How can a small helical protein cover a surface that is partly greasy and partly charged? Nonpolar side chains gain from being buried, while carboxylates pay to shed their water unless a partner compensates them. Both occur at this site on a polymerase beta nucleotidyltransferase domain-containing protein from Bacteroidota.

The target sequence: MTKNNFEKEKLIRYWIDRTIENYLRLIRKKYDGIEKAYLFGSYAKGKSNQDSDIDLALIFKDLDDLERFDIQVQLMLMAAQIDSRIEPHPISINDFNSGNPFVAEIQKTGIEIKYG

The starting binder, 68 residues long: MSSFYNYAEDKRLLRLLREVIIFSQQGEYAKAEEALEEMLRLASGGDDRESYAYRLAIRAARFLFEKR

Target F69, V73, M76 and L77 form a nonpolar helical face, and target D53, D55, D70 and E87 supply negative charge. The binder meets the site with helices 1 and 3. Every structure and effect on binding here comes from computation, with no experiment behind it.

Each step modifies the reference, meaning the best design so far. Residues belong to the binder unless marked as the target's.

If R55Q were adopted in helix 3, would it be worth keeping? Yes, predicted binding improves, and the variant becomes the reference. Glutamine rests against target F69, as arginine does, while contact with target V73 passes from L17 to R59. A shorter, neutral side chain may let the nearby R59 settle more favorably.

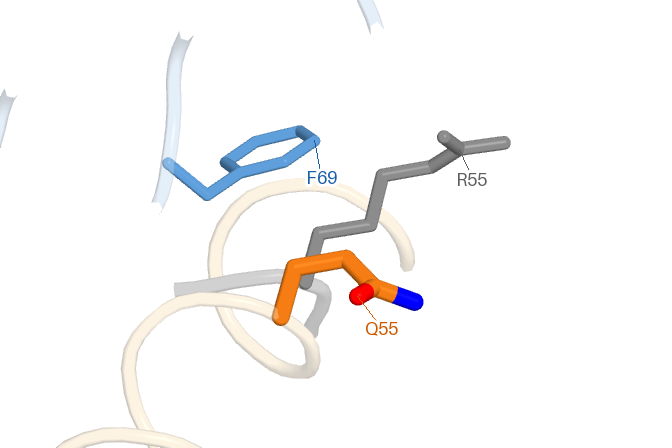
R55Q beside target F69, with the old side chain in gray, the new one in orange and target residues in blue. Dashes in these pictures mark polar contacts in a single prediction; the text follows the consensus of the predictions, so the two can differ.

Would F4Y be considered an affinity-maturing change? No, predicted affinity stays flat, so F4 remains. Near the start of helix 1, phenylalanine only grazes target N100, and tyrosine finds no lasting partner. The added hydroxyl apparently has little to do here.

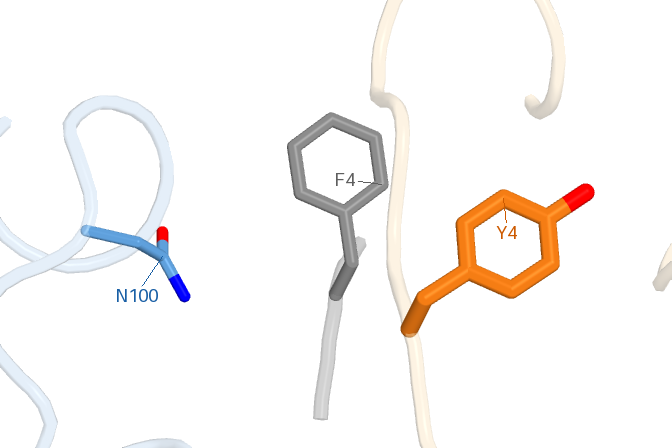
F4Y shown with target N100.

Is it fair to claim that Y5N/R59I binds better than the reference? No, it is predicted to bind far worse and is dropped. In helix 1, Y5 hydrogen-bonds to target H89 and lies against target H89 and F102, whereas asparagine holds neither. In helix 3, R59 spans target F69, D70 and V73 and forms a salt bridge with that aspartate, whereas isoleucine reaches only target V73. Either loss could be costly, and this step cannot separate them.

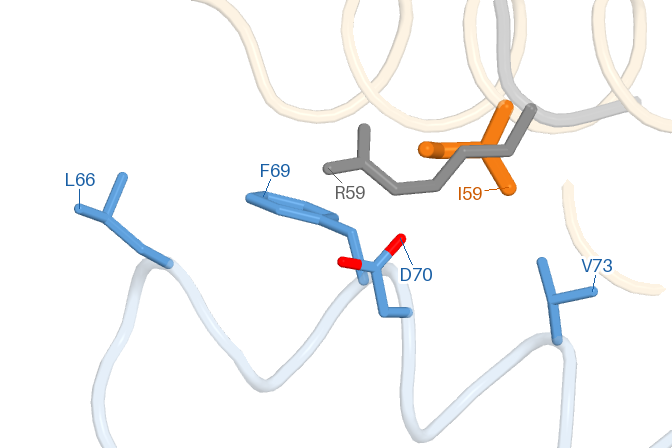
R59I shown with target L66, F69, D70 and V73.

How should the I21Y variant be ranked against the reference? Far below it in predicted binding, so I21 stays. This helix 1 isoleucine nestles against target M76 and L77. With tyrosine, the binder cannot be placed reliably, leaving no new contacts to interpret. A large ring with a polar tip may simply not fit this nonpolar spot.

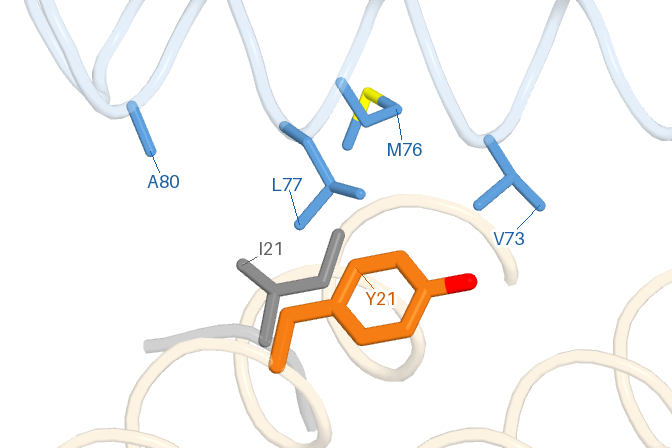
I21Y shown with target V73, M76, L77 and A80.

Does K11F/Y52W improve binding to the target? No, it makes modelled binding much worse, and neither substitution is kept. K11 in helix 1 forms salt bridges with target D53, D55 and E87, which phenylalanine exchanges for contact with target H89. In helix 3, tryptophan keeps Y52's contact with target F69 and adds target R68. Leaving the acids without their lysine is a plausible cause, although the tryptophan may share the blame.

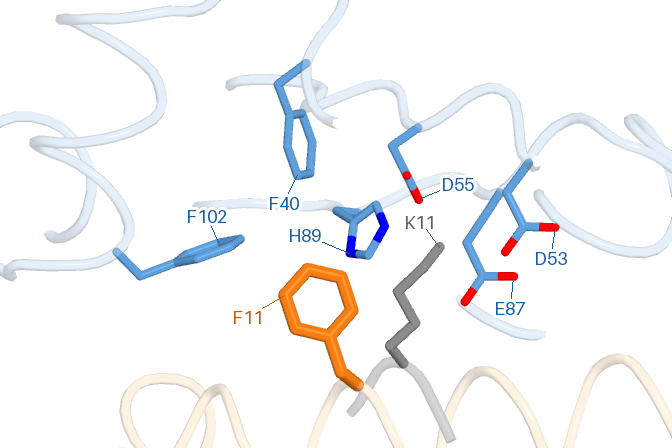
K11F shown with target F40, D53, D55, E87, H89 and F102.

Would Q55F be worth keeping for binding purposes? No, computed binding declines, and glutamine stays. Both side chains touch target F69, while L17 shifts from target M76 to target V73. Pairing aromatic rings looks attractive, but it brings this position no new partner, and the contacts do not clearly explain the decline.

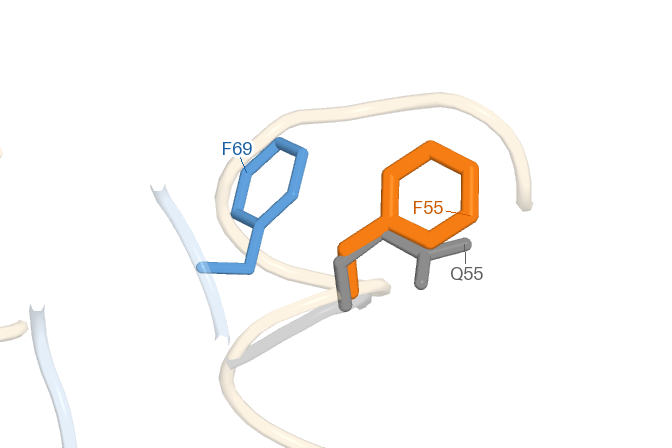
Q55F shown with target F69.

Would R15L count as an affinity-maturing change? No, it erodes predicted affinity and is discarded. R15 in helix 1 forms a salt bridge with target D53, whereas leucine merely brushes target D53 and E87. K11 also loses its bridge to target E87, and I21 its contact with target M76. This acidic patch seems to favor a positive partner over a hydrocarbon.

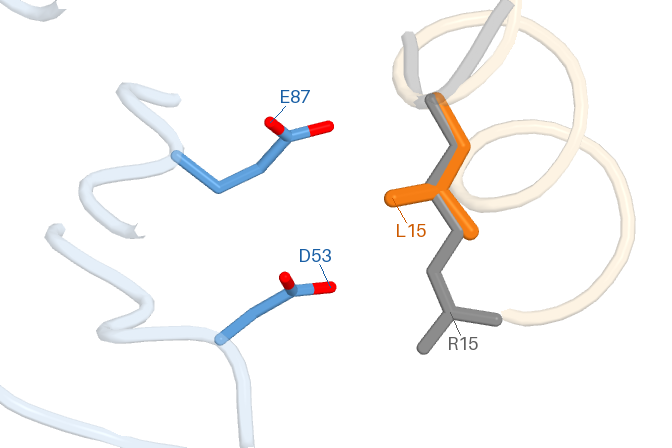
R15L shown with target D53 and E87.

Suppose the D10Y variant is called a better binder than the reference: agree or disagree? Agree, it is predicted to bind better and becomes the new reference. The helix 1 aspartate has no stable partner, but tyrosine lies against target H89 and F102 and hydrogen-bonds to the histidine. These gains appear to outweigh Y5 leaving target F102 and Y7 leaving target F40. Removing a negative charge near the target's acids may also help.

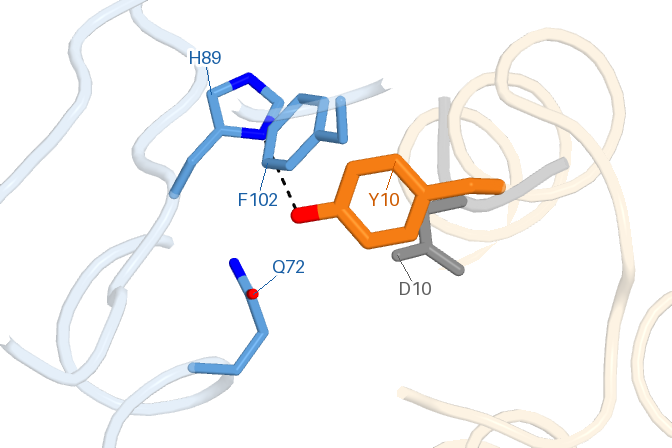
D10Y shown with target Q72, H89 and F102.

Where should Q25V/Q55V rank against the reference? Far below it in computed binding, so both glutamines remain. In helix 1, V25 turns a glancing contact with target L77 into a firmer one, but V55 loses hold of target F69. Other contacts rearrange, and R18 gives up its hydrogen bond to the backbone of target S84. The binder may be sitting differently, though neither valine can be singled out as the cause.

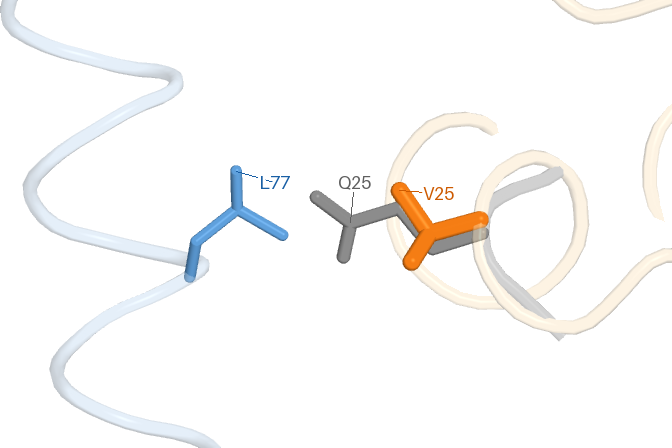
Q25V beside target L77, with the old binder superimposed on the new pose.

Does I22E improve binding? No, it is roughly neutral in the prediction, and I22 is retained. Isoleucine and glutamate alike only skim target A80 and S84. This helix 1 position probably lies far enough toward the rim for a charge to remain in water.

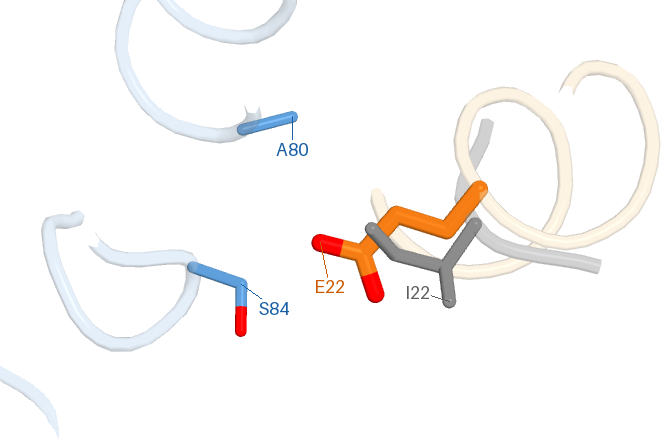
I22E shown with target A80 and S84.

If L56M were adopted, would it be worth keeping? Not especially; modelled binding barely changes, and leucine stays. Either side chain reaches from helix 3 to target F69 and Q72, as suits nonpolar residues of similar size. L17 slips off target V73 and R59 fits less closely against target D70, with no evident net cost.

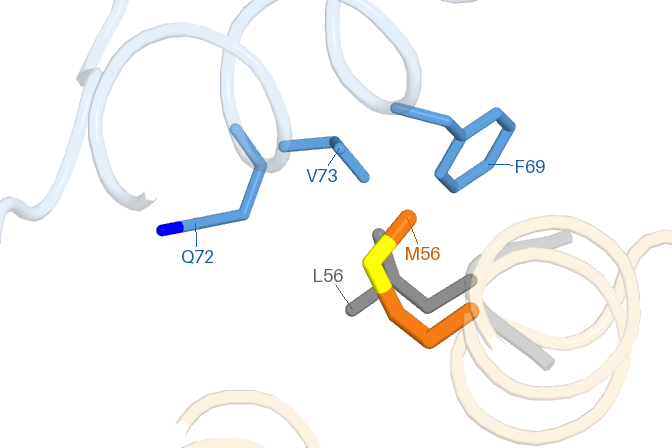
L56M shown with target F69, Q72 and V73.

Would L17V mature affinity? No, computed affinity stays flat, and the reference stands. Leucine in helix 1 touches target V73 and M76, while the shorter valine reaches only the methionine. The contact with target V73 comes and goes in earlier steps too, which suggests that little depends on it.

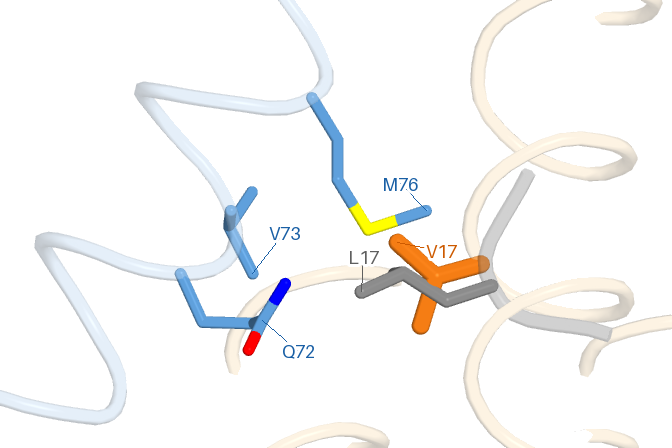
L17V shown with target Q72, V73 and M76.

Should one agree that the K11Y variant is a better binder than the reference? No, it is expected to bind worse, so lysine is kept. Tyrosine settles against target H89 and F102 but forfeits the salt bridges to target D53, D55 and E87. This time the substitution is isolated, supporting the inference that a ring here cannot repay the loss of charge pairing.

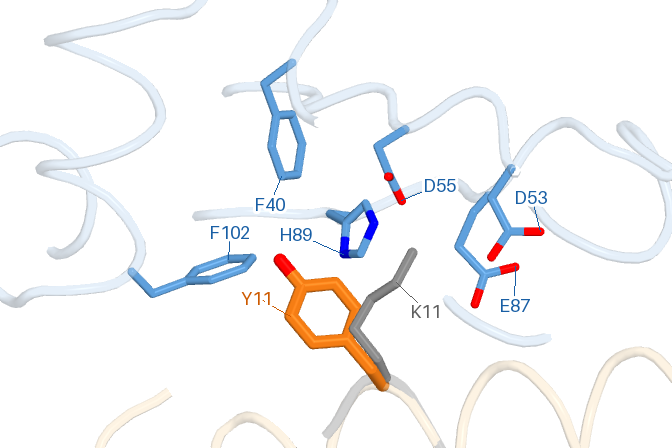
K11Y shown with target F40, D53, D55, E87, H89 and F102.

How does the R59L variant rank against the reference? Far below it in modelled binding, and it is set aside. Leucine still lies against target F69, D70 and V73, but it cannot form arginine's salt bridge to the aspartate. Covering a carboxylate without offering a countercharge is probably expensive. The same bridge is missing with R59I in the earlier pair.

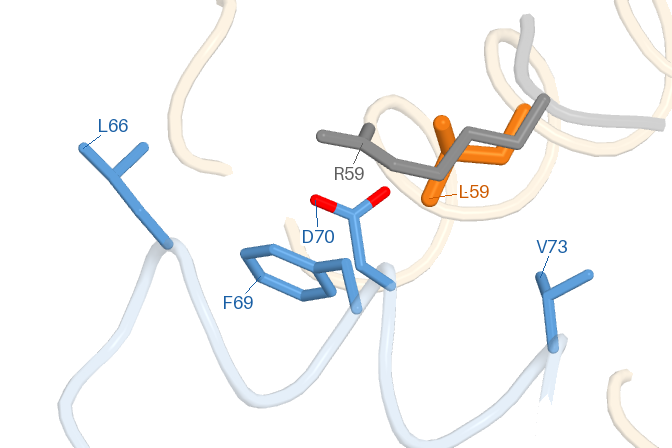
R59L shown with target L66, F69, D70 and V73.

Does S2K/Y52F improve binding to the target? Yes, predicted binding improves, and both substitutions enter the reference. Position 2 has no persistent contact before or after. Phenylalanine at 52 gives up tyrosine's hydrogen bond to target Q72, keeps target F69 and gains target R68. Elsewhere, R59 gains a hydrogen bond to the backbone of target L66, R62 forms a salt bridge with target D70, and I21 reaches target V73. The interface seems to settle more closely, but neither substitution is tested alone, and the lysine's charge could act at a distance.

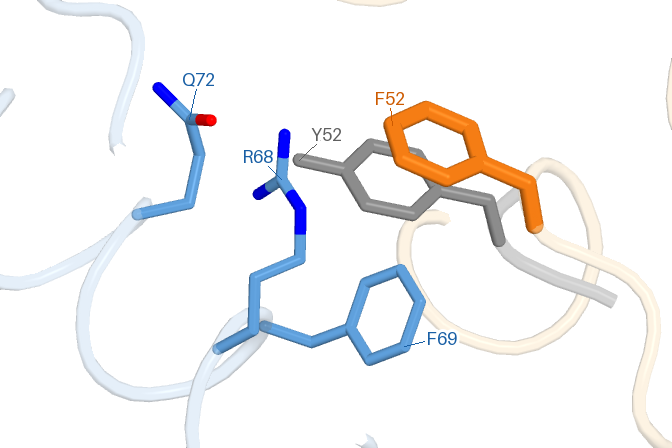
Y52F shown with target R68, F69 and Q72.

If Y10F were adopted, would it earn its place? No, predicted binding declines, so tyrosine stays. The ring still meets target H89 and F102, but the hydrogen bond to the histidine disappears with the hydroxyl. That bond probably contributes to tyrosine's advantage, although other contacts also shift, including the loss of R62's bridge to target D70.

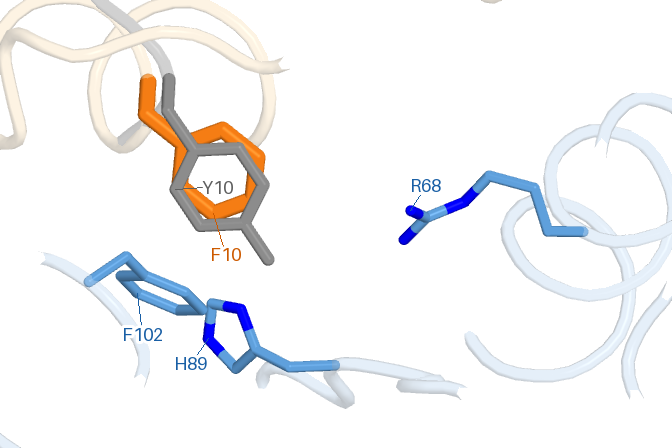
Y10F shown with target R68, H89 and F102.

Would S3G/S44E be considered affinity-maturing? No, expected affinity stays flat, and the pair is not carried forward. Position 3 in helix 1 and position 44 in helix 2 make no sustained contact with the target in either form, which fits the lack of effect.

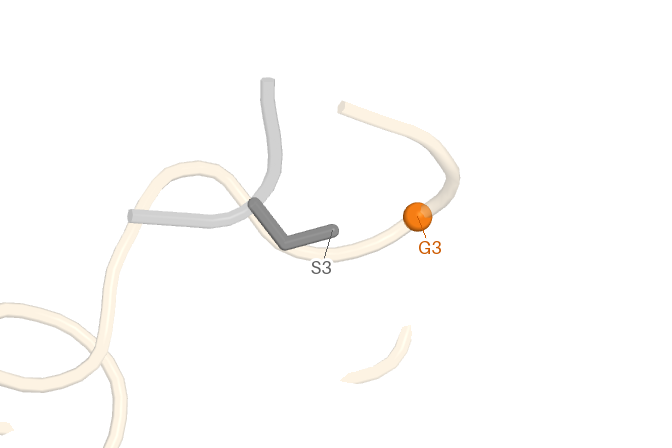
S3G with the old binder superimposed on the new pose and no target residue near enough to draw.

The best design overall carries S2K/D10Y/Y52F/R55Q. It is predicted to bind far better than the starting binder, and its interface is modelled with confidence.

Its sequence: MKSFYNYAEYKRLLRLLREVIIFSQQGEYAKAEEALEEMLRLASGGDDRESFAYQLAIRAARFLFEKR

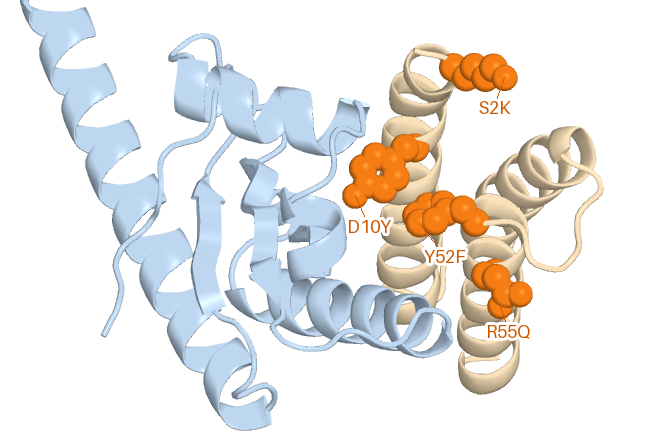
The whole final complex, with the target in pale blue, the binder in pale orange and side chains that differ from the start as orange spheres.

What, then, does this target want from a binder? The predictions favor positive side chains facing its acids: K11, R15 and R18 at the cluster of target D53, D55 and E87, and R59 and R62 at target D70. They favor tyrosine at position 10, offering a ring to target H89 and F102 and a hydroxyl to the histidine.

Along the target's nonpolar helix, the modelled interface uses aliphatic L14, L17, I21 and L56, with aromatic F52 at target F69 and F63 at target L77. Neutral, polar glutamine fares best of the residues tried at 55. The roles of L14, R18, R62 and F63, and of Y7 against target F102 and E105, rest on contacts alone, since none is varied.

The predictions argue against trading the charges at 11, 15 or 59 for hydrophobic contact, and against tyrosine at 21 or phenylalanine at 10 or 55. They tolerate conservative swaps at 17 and 56, but favor keeping each charged partner in place and matching side-chain size to the nonpolar surface between them.